# Designing a minibinder against an Xcc1710-like protein

Target, an Xcc1710-like domain-containing protein from Comamonadaceae: MKLQADTPQPTSIIAYGEGWLQLPEHRYEQSVLLTSDGEHHVWACSSFEALTQQQMADLAVVARSAQVVLLGSGKRTRFPPAAWLRPFMAMQVGLESMDTAAACRTFNVLAGEGRKVVAALIVER

Starting binder, 64 residues: GIFSAFRSFLKKMKKLAKSEEAKRRVEIAEKILEANEKYGEPDDPDEQEGYRNFAQRVYFRVFN

The predicted pose of the binder on its target:
Amino acid sequence: MKLQADTPQPTSIIAYGEGWLQLPEHRYEQSVLLTSDGEHHVWACSSFEALTQQQMADLAVVARSAQVVLLGSGKRTRFPPAAWLRPFMAMQVGLESMDTAAACRTFNVLAGEGRKVVAALIVER
Amino acid sequence: GIFSAFRSFLKKMKKLAKSEEAKRRVEIAEKILEANEKYGEPDDPDEQEGYRNFAQRVYFRVFN
């Protein structure tokens, strides 16, 4: 599905589909950590079932200055165990979990407003 | 539906938010709703629970 933004930004997610995600100059066929500042790289989380408590703790540290962190849980909405969210609460960072399609849409809207957002997007085959 | 309930909740929280962080949380929640509302009312119980969780986190920030 192609996403439509009012004004294309370097950080905009242009399109996504089953097993892939397209940024302006990079196609990911695996999970991605993406920031509103334009940074992105492979995120070593191949599926929601493979997500670990340590990965969530590491994400909280990476995203401690963000206004919100989006966890894209893959093909459908799923939530990590509540105990795994404790580092986010301790750092007063908001974490919101949603399926990856919703996370992509939400990232574009929030980042397009100039908000500091980190998106950890699970891309499942 | 869930979007209508969430929107009504956010209107109330916007009036009650006093701190800058609480106001920011309400604004972000409003944008999450905006980003997703035109893609259809959630039928998935887990997605519906997601909006209830958003509401709980906003409530916590407004009152704490």
């Amino acid at each position: 599905m192609k996403l439509q933004a009012d004004t294309p930004q370097p950080t905009s997610i242009i399109a996504y589909g089953e097993g892939w995600l397209q940024l302006p100059e990079h196609r990911y066929e695996q999970s991605v950590l993406l920031t509103s500042d334009g940074e992105h790289h492979v995120w070593a989380c191949s599926s929601f079932e493979a997500l670990t408590q340590q990965q969530m703790a590491d994400l909280a540290v990476v995203a401690r200055s963000a206004q919100v962190v989006l966890l894209g849980s893959g093909k459908r909405t799923r939530f990590p165990p509540a105990a795994w969210l404790r580092p986010f609460m301790a750092m007063q960072v908001g974490l919101e979990s949603m399926d990856t399609a919703a996370a992509c849409r939400t990232f574009n809207v929030l980042a397009g407003e100039g908000r500091k957002v980190v998106a950890a997007l699970i891309v499942e085959r | 539906g869930i979007f209508s309930a969430f929107r009504s909740f956010l209107k109330k929280m916007k009036k009650l938010a006093k701190s800058e962080e609480a106001k920011r949380r309400v604004e972000i929640a409003e944008k999450i709703l905006e980003a997703n509302e035109k893609y259809g009312e959630p039928d998935d119980p887990d997605e519906q629970e997601g909006y209830r969780n958003f509401a709980q986190r906003v409530y916590f920030r407004v009152f704490n």

The binder's second helix lies across target Val68 and a target helix bearing Arg105, Thr106, Val109, Leu110 and Glu113, with target Gln67 and Arg115 in nearby loops. Its third helix meets target strand residues Glu96 and Met98 and a loop bearing target Thr77 and Phe79. Below, residues belong to the binder unless marked as the target's. All structures and binding changes here are computational predictions, not observations.

## The ends of the contact surface

Glu47 sits near the similarly charged target Asp99. Does p.Glu47Ile loosen the binder's hold?

Result: No, the predicted hold becomes firmer. Ile47 only grazes target Thr77, and Ala35 loses contact with target Thr106, so the benefit probably comes from relieving charge repulsion. This variant becomes the working design.

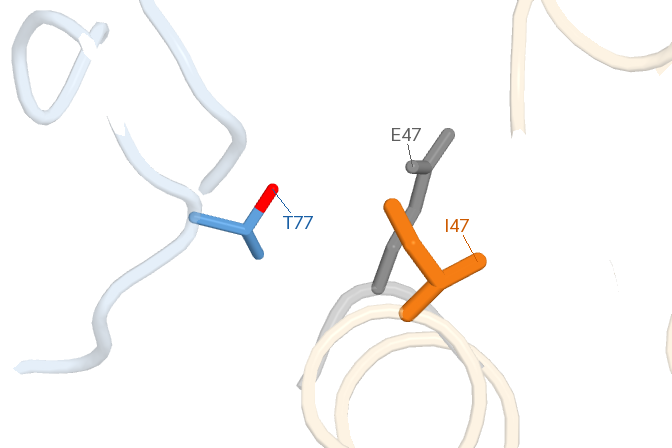
Binder p.Glu47Ile beside target Thr77, with the old side chain gray, the new one orange and target residues blue. These views use one predicted model apiece and draw its polar contacts as dashes; some don't hold up in repeat predictions, and the text doesn't count them.

Glu27 forms a salt bridge with target Arg115. Is p.Glu27Val likely to hurt the interaction?

Result: Yes, it is predicted to hurt badly. Val27 hardly reaches target Arg115, and Lys31 leaves target Val109, although Arg57 gains a hydrogen bond to the backbone of target Leu95. Losing the charge pair is the likely cost, and Glu27 stays.

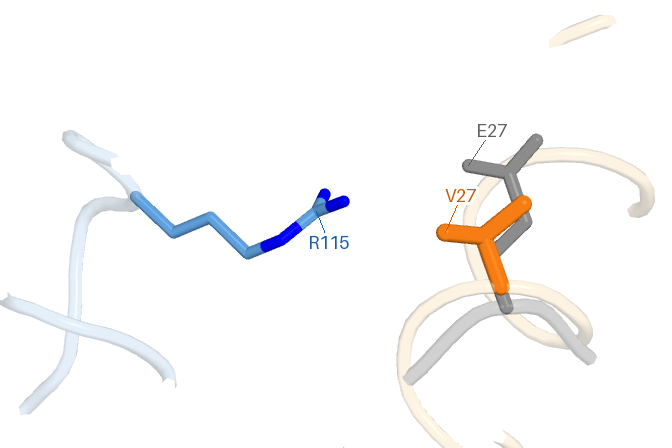
Binder p.Glu27Val beside target Arg115.

## The middle of the second helix

Ile32 rests against target Thr106. Does p.Ile32Leu make the binder stick better?

Result: No, predicted binding is far worse, and no reliable bound arrangement emerges. Both side chains are hydrophobic and equal in size, which suggests that isoleucine's branching close to the backbone matters.

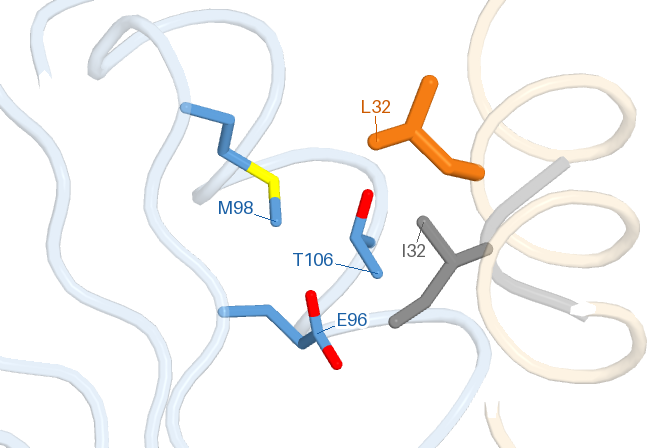
Binder p.Ile32Leu with target Glu96, Met98 and Thr106.

Ile32 meets target Thr106, while Asp46 lies against target Thr77. Does p.Ile32His + p.Asp46Phe gain or lose affinity compared with the working design?

Result: It loses much of its predicted affinity and cannot be placed with confidence. Polar histidine may fit poorly where even leucine fails, but its effect cannot be separated from that of Phe46. Neither is kept.

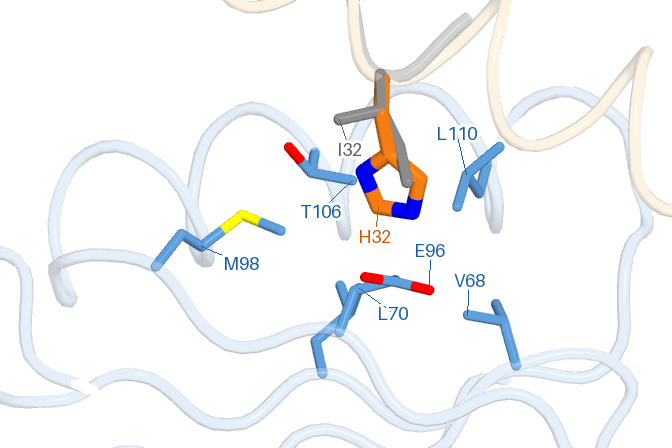
Binder p.Ile32His, overlaid on the earlier design's pose, with target Val68, Leu70, Glu96, Met98, Thr106 and Leu110.

## Near the helix ends

Tyr39 leans on target Arg105. Is the p.Tyr39Glu variant predicted to bind less well than the working design?

Result: No, comparable binding is predicted. Glu39 still contacts target Arg105, so the ring seems dispensable. Ala35 and Ile47 settle against target Thr106 and Thr77 respectively, while Asn36 leaves target Ala102 and Glu49 leaves target Phe79. The working design keeps Tyr39.

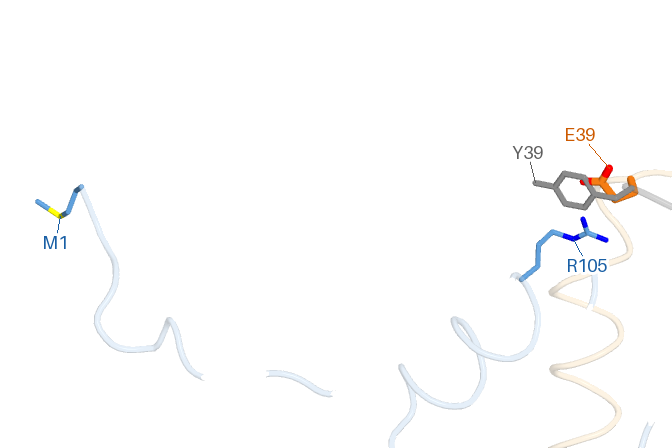
Binder p.Tyr39Glu with target Met1 and Arg105.

Phe60, in the third helix, has no persistent target contact. Does p.Phe60Tyr reduce binding?

Result: Yes, predicted binding falls sharply, though Tyr60 makes no lasting contact either. Asn36 and Glu49 lose the same contacts as in the harmless p.Tyr39Glu, so the contacts do not explain this result. Phe60 stays.

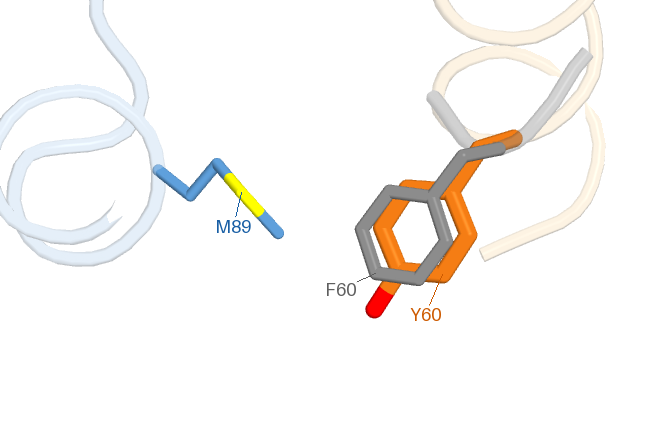
Binder p.Phe60Tyr with target Met89.

Back at Tyr39, which touches target Arg105, does p.Tyr39Pro reduce the binder's hold?

Result: Yes, the modelled hold is greatly reduced, and the variant is dropped. Pro39 has no stable target contact. Asn36 loses its hydrogen bond to target Arg105 and its contact with target Ala102, and Ile32 leaves target Thr106, although Ala35 and Ile47 gain packing. Proline lacks a backbone amide hydrogen and plausibly distorts this end of the helix.

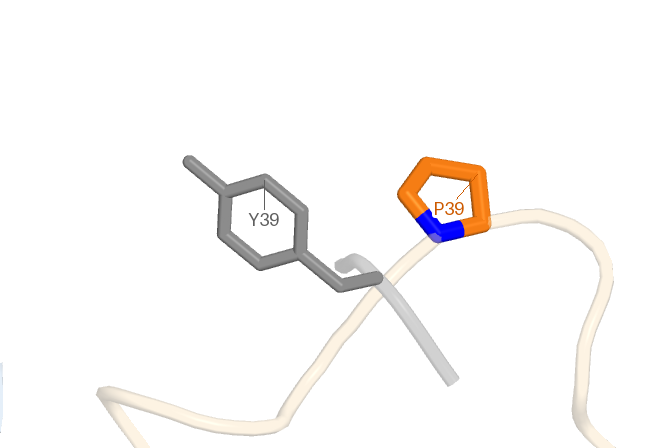
Binder p.Tyr39Pro, with the old binder overlaid on the new pose.

## Facing the target helix

Ala35 tucks against target Val109. Is p.Ala35Ser likely to hurt the interaction?

Result: Yes, severe harm is predicted, with no dependable model of the complex. Serine may bury a hydroxyl without a partner, and it also favors helices less than alanine does.

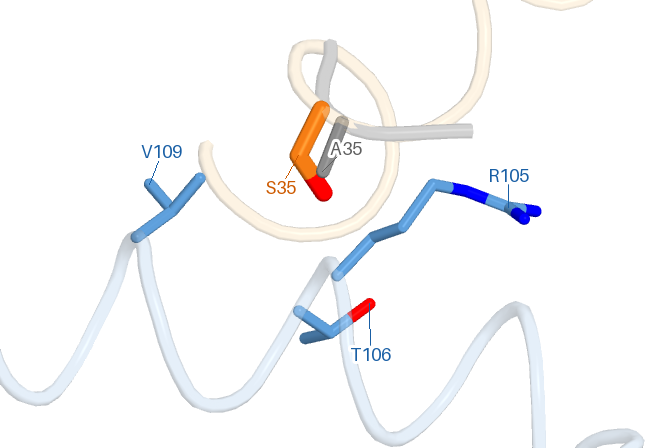
Binder p.Ala35Ser with target Arg105, Thr106 and Val109.

The working design still has Ala35 against target Val109. Does p.Ala35Tyr make it stick better?

Result: No, computed binding is much worse, and the binder's placement is again uncertain. Together with the serine variant, this suggests a tight space suited to a small nonpolar side chain. Ala35 stays.

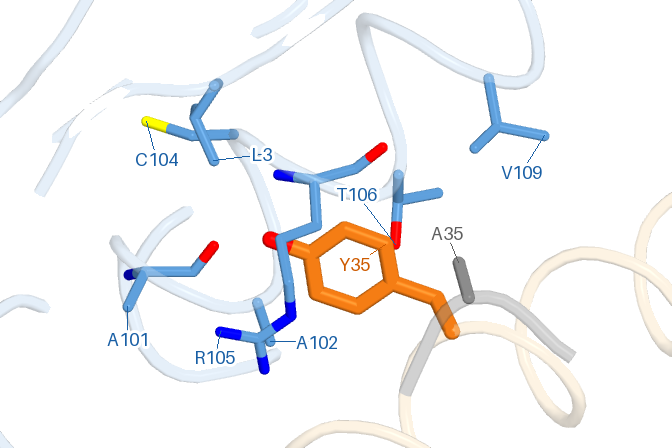
Binder p.Ala35Tyr, overlaid on the earlier design's pose, with target Leu3, Ala101, Ala102, Cys104, Arg105, Thr106 and Val109.

## Beside the target loops

Arg24 lies along target Gln67. Does p.Arg24Thr gain or lose affinity?

Result: Neither; predicted affinity is about the same. Thr24 only brushes target Gln67 and Arg115, and other contacts shift as they do with p.Tyr39Glu. The long side chain appears to add little, but it remains in the working design.

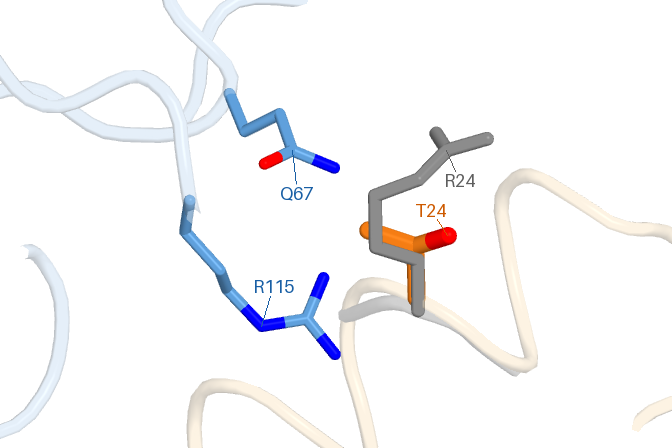
Binder p.Arg24Thr with target Gln67 and Arg115.

Ile47 grazes target Thr77. Would one expect p.Ile47Val to bind less well?

Result: No, similar binding is expected. Val47 makes the same faint contact, and Asn36 leaves target Ala102. Either neutral residue avoids repelling target Asp99, which fits the earlier inference. Ile47 is retained.

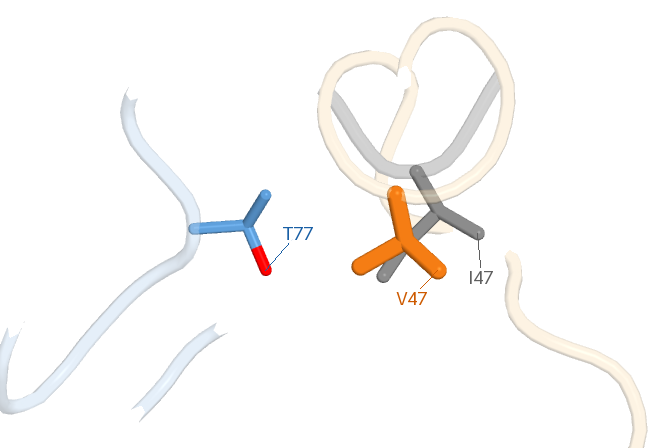
Binder p.Ile47Val beside target Thr77.

Ile28 nestles among target Gln67, Val68, Leu110 and Arg115. Does p.Ile28Trp reduce binding?

Result: Yes, the predicted reduction is large, and no convincing complex forms in the model. Tryptophan is probably too bulky for this partly hydrophobic hollow, and Ile28 stays.

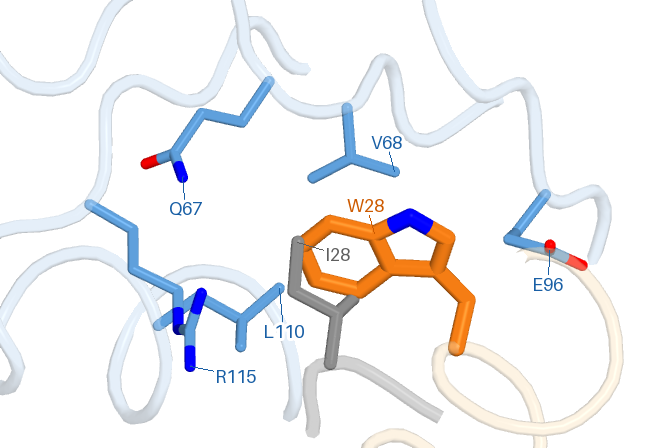
Binder p.Ile28Trp with target Gln67, Val68, Glu96, Leu110 and Arg115.

Glu27 pairs with target Arg115, and Asp46 touches target Thr77. Does p.Glu27Gln + p.Asp46Pro loosen the hold?

Result: Yes, the predicted hold is far weaker. Gln27 hydrogen-bonds to target Arg115 in place of the salt bridge, and Pro46 still touches target Thr77. A need for negative charge would agree with p.Glu27Val, but proline may also contribute. Neither is kept.

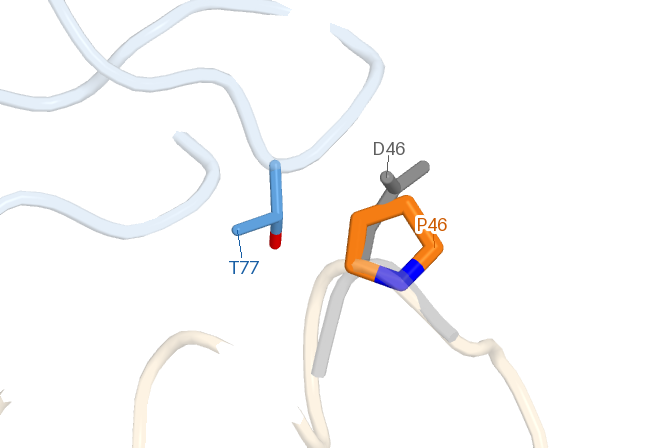
Binder p.Asp46Pro beside target Thr77.

## The connecting loop and its flanking helices

Gly40, in the loop after the second helix, has no regular target contact. Is p.Gly40Gln likely to hurt the interaction?

Result: No, it is predicted to help, and Gln40 joins the working design. Its glancing contact with target Ala102 hardly explains the gain. Replacing flexible glycine might steady the loop.

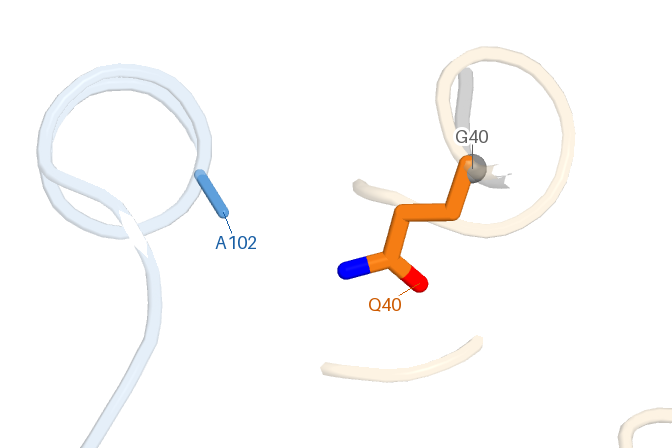
Binder p.Gly40Gln beside target Ala102.

In the third helix, Asn53 skims target Phe79 and Phe54 rests on target Glu96. Does p.Asn53Arg + p.Phe54Leu make the binder stick better?

Result: Yes, predicted binding improves, and both substitutions are carried forward. Arg53 lies against target Phe79, while Leu54 keeps the contact with target Glu96. Arg25 gains a hydrogen bond to the backbone of target Gln67 and Ala35 meets target Arg105, although Ile32 leaves target Thr106 and Arg24 nears the like-charged target Arg115. Better coverage of the target's aromatic ring may help, but neither substitution can be credited alone.

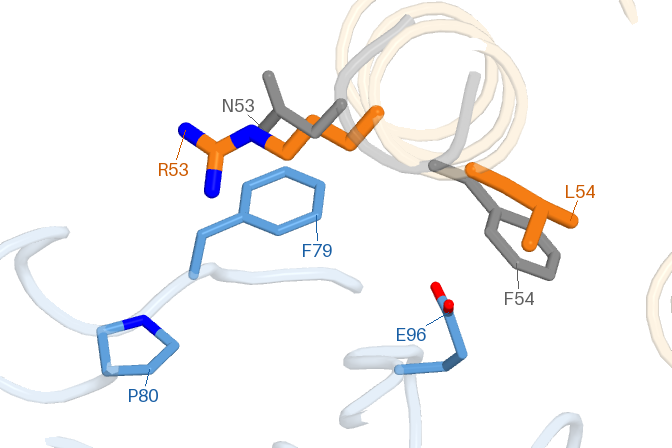
Binder p.Asn53Arg + p.Phe54Leu with target Phe79, Pro80 and Glu96.

Lys31 stretches across target Val109, Leu110 and Glu113, forming a salt bridge with the last. Does p.Lys31Leu gain or lose affinity?

Result: Neither; computed affinity is roughly conserved. Leu31 touches the same residues without the salt bridge, suggesting that nonpolar packing can suffice here. Lys31 stays.

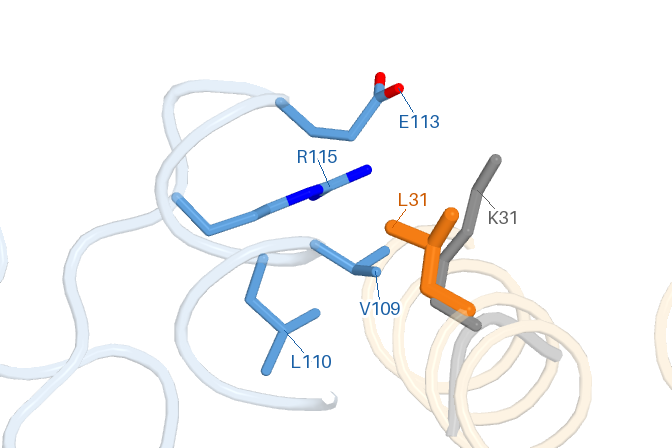
Binder p.Lys31Leu with target Val109, Leu110, Glu113 and Arg115.

Arg53 lies against target Phe79. Is the p.Arg53Ile variant expected to bind less well than the working design?

Result: No, comparable binding is expected. Ile53 also covers target Phe79, and Ile32 gains contact with target Glu96. Position 53 seems to need packing surface more than charge. Arg53 is retained.

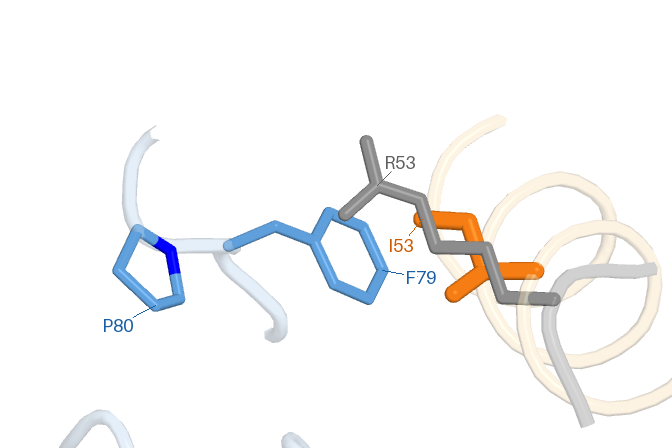
Binder p.Arg53Ile with target Phe79 and Pro80.

## The whole interface

The best design carries p.Gly40Gln + p.Glu47Ile + p.Asn53Arg + p.Phe54Leu. It is predicted to bind far better than the start, with a confidently modelled interface.

Final sequence: GIFSAFRSFLKKMKKLAKSEEAKRRVEIAEKILEANEKYQEPDDPDIQEGYRRLAQRVYFRVFN

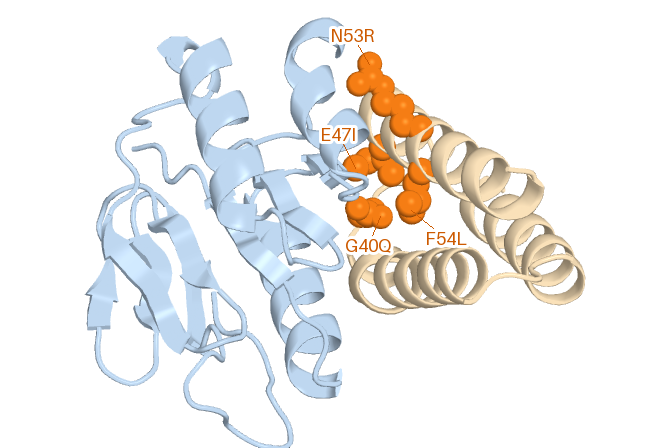
The final complex, with the target pale blue, the binder pale orange and side chains that differ from the start as orange spheres.

The predictions favor a closely fitted second helix: acidic Glu27 opposite target Arg115, medium-sized hydrophobic Ile28 against target Val68 and Leu110, and small Ala35 against target Val109. Isoleucine is also favored at 32, despite having no steady contact in the final model. Asn36 hydrogen-bonds to target Arg105 and Thr106, and Arg57 on the third helix pairs with target Glu96, though neither is tested by substitution.

They also favor a neutral residue at 47, glutamine over glycine at 40, and arginine or isoleucine at 53 covering target Phe79, alongside Leu54. Positions 24, 31 and 39 allow some variety. The predictions argue against an acid near target Asp99, loss of charge at 27, a large ring at 28 or 35, serine at 35, proline at 39 and tyrosine at 60.